Designing an antibody Fv against UPF0225 protein IV500_16415

The target, UPF0225 protein IV500_16415 from Actinomycetes (possibly one domain of it), has the sequence: MGRIVWTGAGRPLRPESGSGHGRWFQRCGRQAGEAPAPAGDHWIRAPIKSRSDSGEKTPRVAYPDKDARCPCLSGETYGACCGRYLESDAAPPTAESLMRSRFTAFAVGDAAYLLLSWHGGSRPDSFELDQTLRWYRLDILSTTAGGPLDTEGAVEFRAYFKHDDGAGSQRERSRFVRTGGRWFYLDGVVDS

The starting antibody Fv has these heavy-chain and light-chain sequences: VH: EVQLVESGGGLVQPGGSLRLSCAASGFTFSNNWMSWVRQAPGKGLEWVANINQNGDKIYYLDSLKGRFTISRDNAKNSLYLQMNSLRAEDTAVYYCARGDEEGLLGLDPWGQGTLVTVSS VL: DIQMTQSPSSLSASVGDRVTITCRASQGINMDLAWYQQKPGKAPKLLLYAADILQSGVPSRFSGSGSGTDFTLTISSLQPEDFATYYCQQDYSFPWTFGQGTKVEIK

A model of the two together, with the target as the first chain:
Amino acid sequence: MGRIVWTGAGRPLRPESGSGHGRWFQRCGRQAGEAPAPAGDHWIRAPIKSRSDSGEKTPRVAYPDKDARCPCLSGETYGACCGRYLESDAAPPTAESLMRSRFTAFAVGDAAYLLLSWHGGSRPDSFELDQTLRWYRLDILSTTAGGPLDTEGAVEFRAYFKHDDGAGSQRERSRFVRTGGRWFYLDGVVDS
Amino acid sequence: EVQLVESGGGLVQPGGSLRLSCAASGFTFSNNWMSWVRQAPGKGLEWVANINQNGDKIYYLDSLKGRFTISRDNAKNSLYLQMNSLRAEDTAVYYCARGDEEGLLGLDPWGQGTLVTVSS
Amino acid sequence: DIQMTQSPSSLSASVGDRVTITCRASQGINMDLAWYQQKPGKAPKLLLYAADILQSGVPSRFSGSGSGTDFTLTISSLQPEDFATYYCQQDYSFPWTFGQGTKVEIK
Repeated sequence: MGRIVWTGAGRPLRPESGSGHGRWFQRCGRQAGEAPAPAGDHWIRAPIKSRSDSGEKTPRVAYPDKDARCPCLSGETYGACCGRYLESDAAPPTAESLMRSRFTAFAVGDAAYLLLSWHGGSRPDSFELDQTLRWYRLDILSTTAGGPLDTEGAVEFRAYFKHDDGAGSQRERSRFVRTGGRWFYLDGVVDS
Repeated sequence: EVQLVESGGGLVQPGGSLRLSCAASGFTFSNNWMSWVRQAPGKGLEWVANINQNGDKIYYLDSLKGRFTISRDNAKNSLYLQMNSLRAEDTAVYYCARGDEEGLLGLDPWGQGTLVTVSS
Repeated sequence: DIQMTQSPSSLSASVGDRVTITCRASQGINMDLAWYQQKPGKAPKLLLYAADILQSGVPSRFSGSGSGTDFTLTISSLQPEDFATYYCQQDYSFPWTFGQGTKVEIK
């Protein structure tokens, strides 16, 4: 069954939701509201292999030119914005900057960055990007906390995508936690 | 209804100055990037400058840097273009145009434009 | 700077015709392209952005396609109100640049 989700494969049409929970964090992970992972969760950028341990090739990510417009639509160039986080060890300083970097990862197909920036306590066991979706626009609607000195934050946004069968969008309120000096995506509630 | 209305155009001698204004209404002006685009008579469109929501990110066509200054006053819902050291090739209709809230994914709407004529 | 070259410069067509306008970028711009319509004495109007995303309120007879360097605007069945000049514009990197325009005239 296809679903339109931030972190999983899906079809462009948004299925009817029952309770307002986002399907993507419920697919193969822990329930929403689970306690943050224990202290000691550390994000270390792992090398991207050209082949998985199962023998499958991992697609190469085609990053934008450093001088191109950042896909997150911050108004900065990719190199001065999300490229710092996707292509190096720099840590996003706020929940919003992490959220923008994750959107850019969806747009460029960087599944490794999405898993790396996912809180270990809520990270799904498996995760595949839907290569038939083109994420082309992000609107940040509001933020709650998530500043440089905070340990928790939330970002409400609308992400827009194009599929072979048409275009759509997903509105979500995502939660973030900072552990060991780095922000991680925890979970989110999809709203229509 | 979203509206953008330019003013301040007119006839000016080479070397002169003009200040264009764009009055915005029907939307929360401070949420959007704004642009100036010009069109010489009988010619195509040429991008002039962009300014973000707070005015802290500004981009110009390189040939216009130092002569043109884009600014905004969010309290007055107004966009401005200060044009100094004007030349004959600056003769054009000048449009203000609205970008989207997070970036510049196309410009919508555009104002009706104000004509600037630089001639002796 | 990224040059945008439109083809043709002008065309004549009848109501009901399928019209195709092309736009070529001098380097790859992914899908960072917009299309505008301009009628004489009027401001441009946004038709499409992100290469193939239709702006709200624009009739579905307008569509866009392409990626990289080669892009197409298609009007599936030309209407009397579609006689205008059409411009493409890249927003991949500054400075933003427009194509030189394509004038669509009544036959």

The site on the target combines loops, including D65 to R69 and L73 to T77, with strands carrying R134 to D139 and K162. It mixes charged side chains with the nonpolar surfaces of L73 and Y136. At the start, the heavy chain reaches target L73, G75, E76, R100 and R137 to I140, while the light chain meets target D65, A68, R69, R134, Y136 and K162.

Residues are numbered sequentially along each chain. Each mutant is made from the working design, the best so far, and compared with it. All structures and outcomes here are computed predictions, untested by experiment.

1. What does heavy-chain E102W do to the starting design? It is predicted to destabilize the complex greatly. In CDR-H3, E102 forms a salt bridge with target R100 and lies against target L138, D139 and I140. The tryptophan instead touches target L73 and D139 and hydrogen-bonds to the backbone of L138. Heavy-chain L104 gains contacts, but heavy-chain D100 loses its salt bridge to target R137. The lost charge pairs probably outweigh the new packing in this pose.

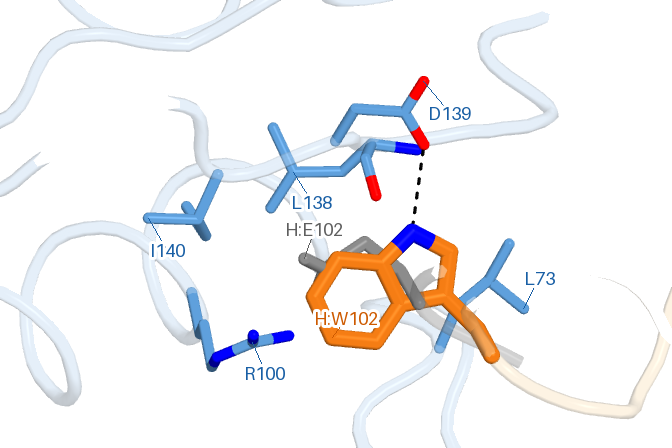
Heavy-chain E102W is shown with target L73, R100 and L138 to I140, with the old side chain gray, the new one orange and target residues blue. Dashes in these pictures mark polar contacts in a single prediction; only those that persist from model to model count as bonds in the text.

2. How does heavy-chain L105D, also in CDR-H3, fare? A large destabilization is predicted. The leucine rests against target L73 and R137, whereas the mutant cannot be placed reliably on the target. Aspartate might seem a natural partner for arginine, but it probably removes useful nonpolar surface and puts a charge where water is scarce.

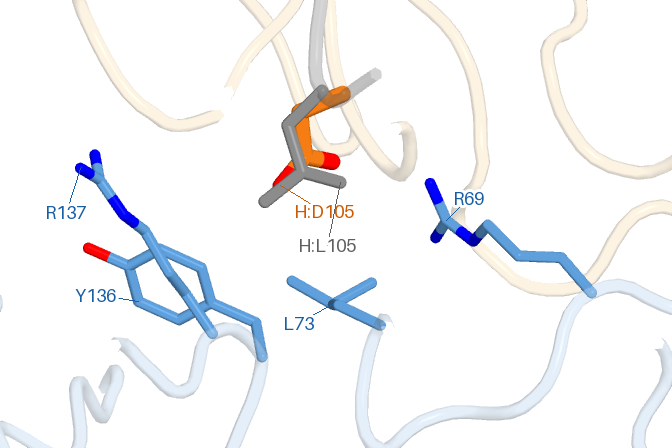
Heavy-chain L105D is overlaid on the earlier pose, with target R69, L73, Y136 and R137.

3. What follows from light-chain Y92M in CDR-L3? The replacement is predicted to destabilize the complex. Methionine keeps the tyrosine's contact with target A68 and its backbone-to-backbone hydrogen bond with target R69. It has no hydroxyl, however, and the hydrogen bond to target D65 disappears, which is the likely cost.

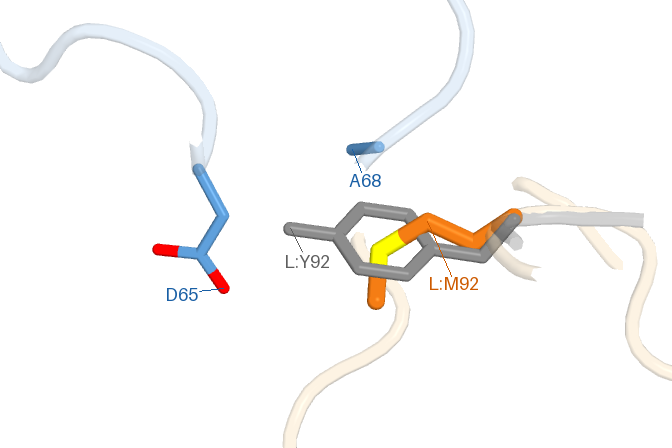
Light-chain Y92M is shown with target D65 and A68.

4. What happens with light-chain Y49R, a framework replacement? The complex is predicted to be far less stable. Y49 lies against target Y136, and with arginine no dependable binding pose emerges. Trading an aromatic ring for a positive charge near target R137 may be unfavorable, though no new contacts are available to confirm this.

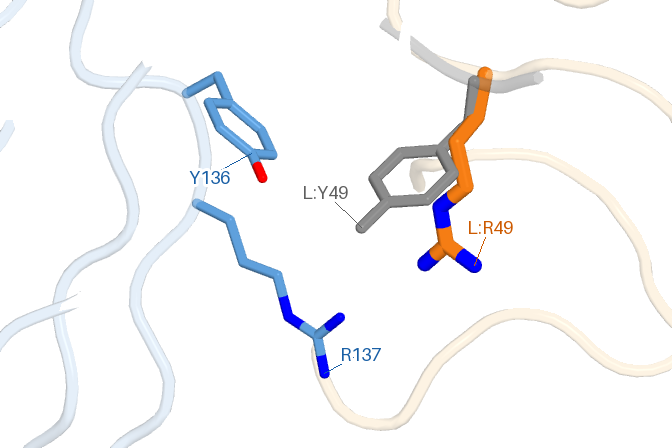
Light-chain Y49R is shown with target Y136 and R137.

5. What is the effect of heavy-chain Y59T+G103D+L105F? Together they are predicted to destabilize the complex severely. Beforehand, Y59 in CDR-H2 hydrogen-bonds to the backbone of target G75, G103 grazes target L73, and L105 contacts target L73 and R137. The mutant's placement is uncertain. Threonine may be too short, and aspartate or phenylalanine may crowd CDR-H3, but these effects cannot be separated.

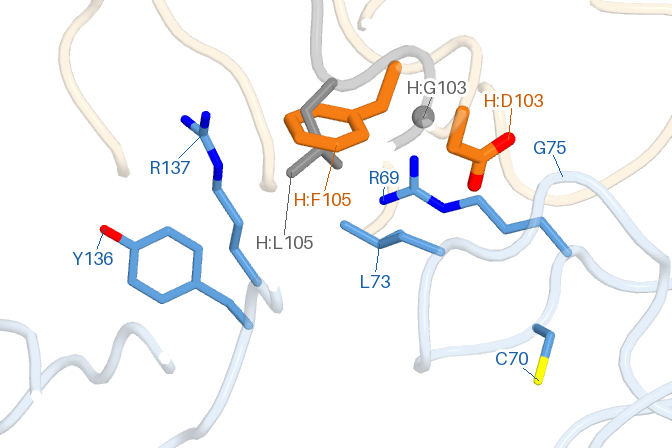
Heavy-chain L105F and G103D are shown with target R69, C70, L73, G75, Y136 and R137.

6. What comes of heavy-chain E101T+E102W together with light-chain M31F? This mutant is predicted to stabilize the complex, and it becomes the working design. The pose shifts. Heavy-chain E101 has no lasting contact, whereas T101 meets target L73. Heavy-chain W102 leaves the glutamate's site by target R100 and spreads across target A68, R69, G75 and T77. In CDR-L1, F31 keeps the methionine's contact with target R134 and adds Y136, which light-chain Y49 no longer touches. Heavy-chain L104 takes over from L105 at target L73.

Broader packing plausibly explains the gain, but no single replacement can claim it. Since E102W alone is unfavorable, the tryptophan's value appears to depend on its companions and the pose.

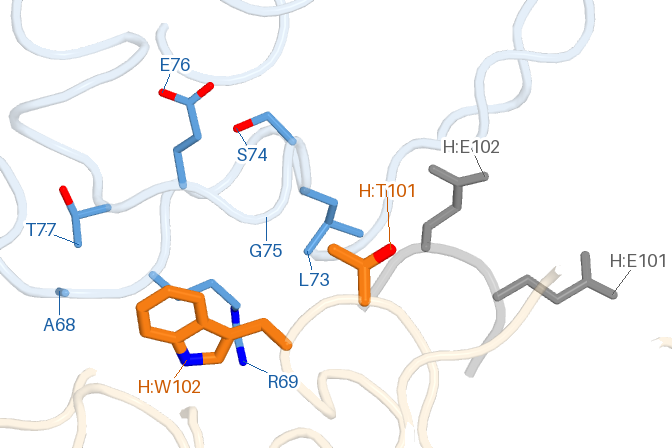
Heavy-chain E101T and E102W are shown with target A68, R69 and L73 to T77, the old binder overlaid on the new pose.

7. How does heavy-chain W102E with light-chain I53L+D91G compare? The prediction is a much less stable complex. Heavy-chain E102 regains its salt bridge with target R100 but gives up the tryptophan's broad loop contact, and heavy-chain T101 leaves target L73. In CDR-L2, L53 still meets target Y136 and adds K162. In CDR-L3, G91 keeps a backbone hydrogen bond to target R69 but cannot form the aspartate's salt bridge. Losses around the target loops are a likely cause, though the blame cannot be divided.

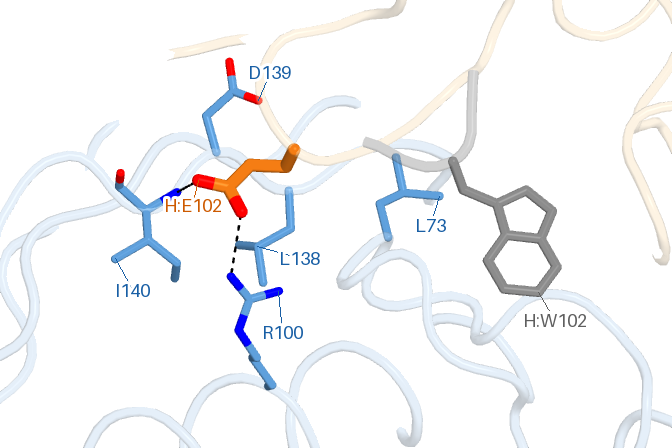
Heavy-chain W102E is shown with target L73, R100 and L138 to I140, the old binder overlaid on the new pose.

8. What results from heavy-chain K57N with light-chain F31Y+D32G? The combination is predicted to destabilize the complex sharply. In CDR-H2, K57 lies along target G75 and E76, while the shorter asparagine only brushes G75. Light-chain Y31 keeps target R134 but loses Y136, and G32 forfeits the aspartate's salt bridge to target R69. The pose shifts, and heavy-chain W102 loses target A68 and R69. Several supports go at once, so any of them may contribute.

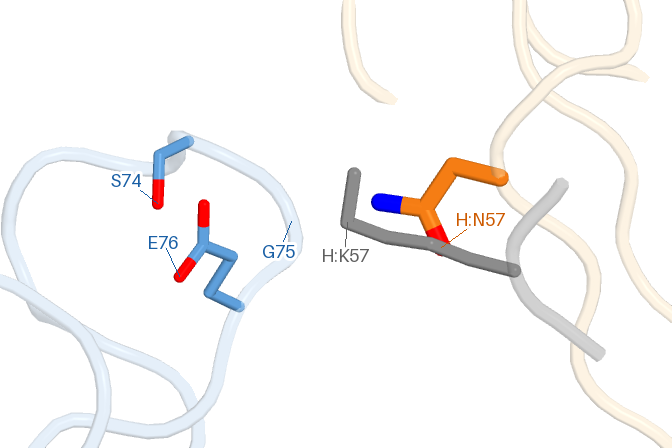
Heavy-chain K57N is shown with target S74, G75 and E76.

9. What does heavy-chain L105N do? Predicted stability falls steeply. The leucine's contact with target R137 gives way to a backbone hydrogen bond to target R69. As the pose shifts, heavy-chain T101 leaves target L73, and heavy-chain Y59 and light-chain D91 lose hydrogen bonds. Asparagine is close to leucine in size and uncharged, so this result and L105D together suggest that nonpolar character matters here.

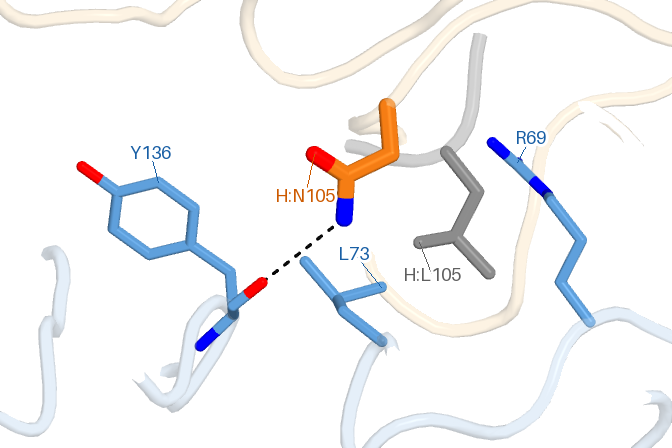
Heavy-chain L105N is shown with target R69, L73 and Y136, the old binder overlaid on the new pose.

10. How does the complex respond to heavy-chain Y59S with light-chain F31Y+Y92I? It is predicted to be strongly destabilized, and no trustworthy pose is found. In the working design, heavy-chain Y59 hydrogen-bonds to the backbone of target G75, and light-chain F31 covers target R134 and Y136. Light-chain Y92 hydrogen-bonds to both the side chain and backbone of target D65. Serine lacks tyrosine's reach and isoleucine its hydroxyl, but neither these replacements nor F31Y can be singled out.

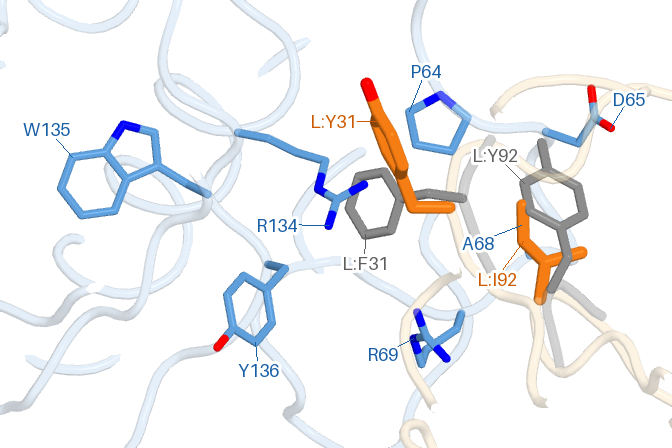
Light-chain Y92I and F31Y are overlaid on the earlier pose, with target P64, D65, A68, R69 and R134 to Y136.

11. What about light-chain Y92D by itself? It is predicted to destabilize the complex greatly. The tyrosine's contacts with target D65, A68 and R69 vanish, and the antibody adopts a different pose in which D92 forms a salt bridge with target K162. In the original position, a short acid would probably repel target D65. Like Y92M, this points to the value of a ring bearing a hydrogen-bond donor.

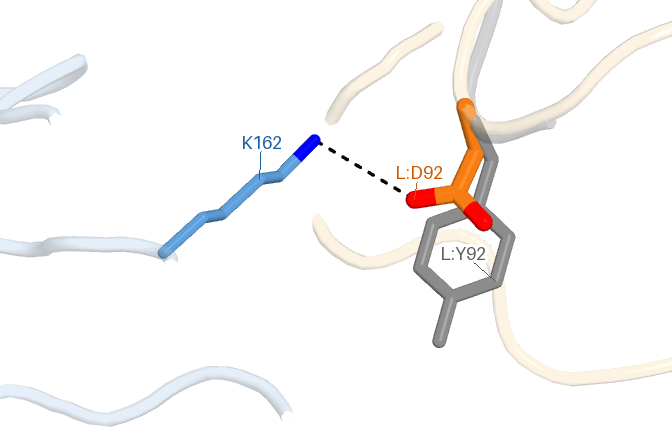
Light-chain Y92D is shown with target K162, the old binder overlaid on the new pose.

12. What is the outcome of heavy-chain D100Y in CDR-H3? The replacement is predicted to stabilize the complex and is carried into the working design. By this stage D100 only skims target R137, so it has little to lose. Tyrosine hydrogen-bonds to target D139, and heavy-chain W102 extends to target E76. Heavy-chain Y59 and light-chain D52 and D91 lose hydrogen bonds, yet the balance is favorable, probably because a neutral donor suits target D139 better than another acid does.

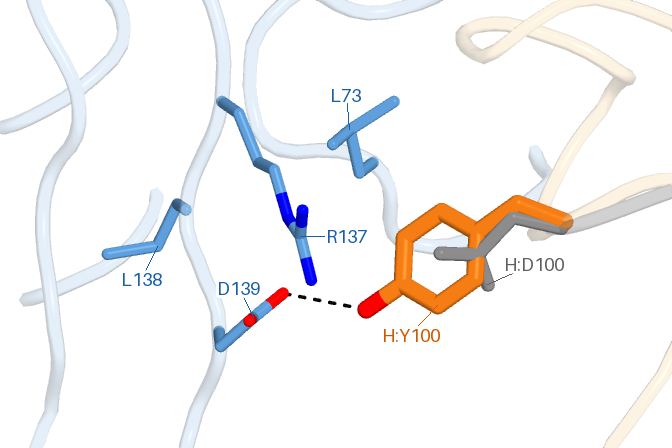
Heavy-chain D100Y is shown with target L73 and R137 to D139.

13. Where do heavy-chain Y100V+L105S and light-chain D52G lead? A major loss of stability is predicted. Heavy-chain V100 cannot make the hydrogen bond to target D139, and S105 trades the leucine's contact with target R137 for a glancing one with R69. In CDR-L2, G52 loses the aspartate's salt bridges to target R134 and K162. The pose shifts, and new contacts, including a salt bridge from light-chain D91 to target R69, apparently do not compensate. The individual costs remain unresolved.

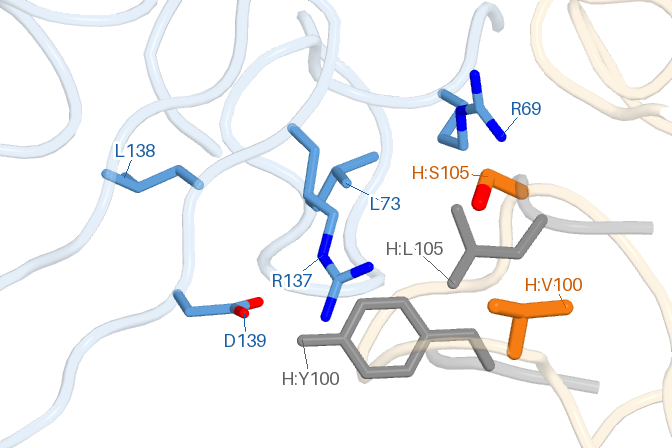
Heavy-chain Y100V and L105S are shown with target R69, L73 and R137 to D139.

14. What does light-chain I53Q change? The mutant is predicted to be far less stable in complex with the target. Isoleucine fits against target Y136 and K162, whereas glutamine makes only faint contact with these and target A167. Neighboring light-chain A50 also loses its backbone hydrogen bond to target R134. A compact nonpolar side chain seems to help seat CDR-L2 on the strands.

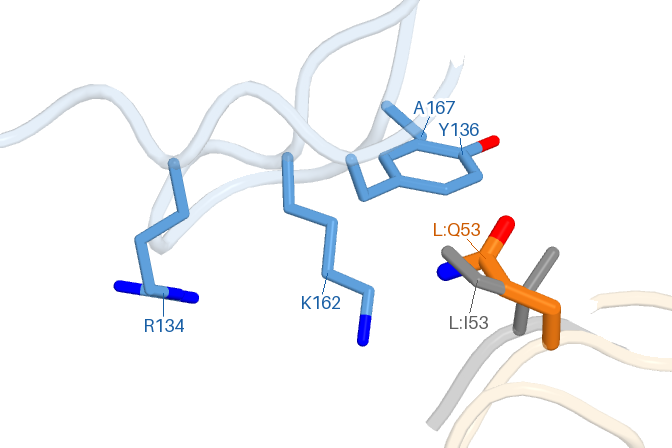
Light-chain I53Q is shown with target R134, Y136, K162 and A167.

The best design overall is mutant 12, which carries heavy-chain D100Y+E101T+E102W and light-chain M31F. It is predicted to form a much more stable complex than the starting design, with a confidently modelled interface.

Its sequences are: VH: EVQLVESGGGLVQPGGSLRLSCAASGFTFSNNWMSWVRQAPGKGLEWVANINQNGDKIYYLDSLKGRFTISRDNAKNSLYLQMNSLRAEDTAVYYCARGYTWGLLGLDPWGQGTLVTVSS VL: DIQMTQSPSSLSASVGDRVTITCRASQGINFDLAWYQQKPGKAPKLLLYAADILQSGVPSRFSGSGSGTDFTLTISSLQPEDFATYYCQQDYSFPWTFGQGTKVEIK

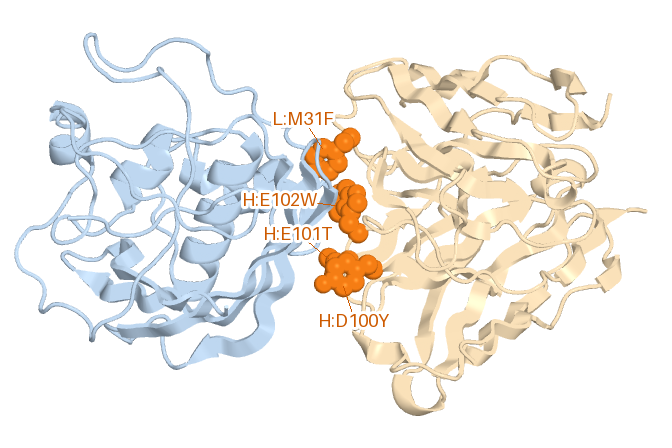
The final complex is shown with the target pale blue, the binder pale orange and side chains that differ from the start as orange spheres.

For this target, the predictions favor a CDR-H3 that offers packing surface and a hydrogen-bond donor. Heavy-chain Y100 meets target D139, T101 and L104 meet target L73, W102 spans the target loops from A68 to T77, and L105 lies against target R137. Heavy-chain W33 and K57 add contacts with target G75 and E76. The support for T101, W102 and light-chain F31 applies to them as a set.

On the light-chain side, the predictions favor tyrosine at 92 for target D65 and A68, and nonpolar F31 and I53 around target Y136. Acids at light-chain 32 and 52 pair with target R69 and with R134 and K162, although their removal is tested only in combinations. The predictions argue against polar replacements at heavy-chain 105 or light-chain 53, arginine at light-chain 49, giving up the tyrosine at light-chain 92, and introducing heavy-chain W102 alone.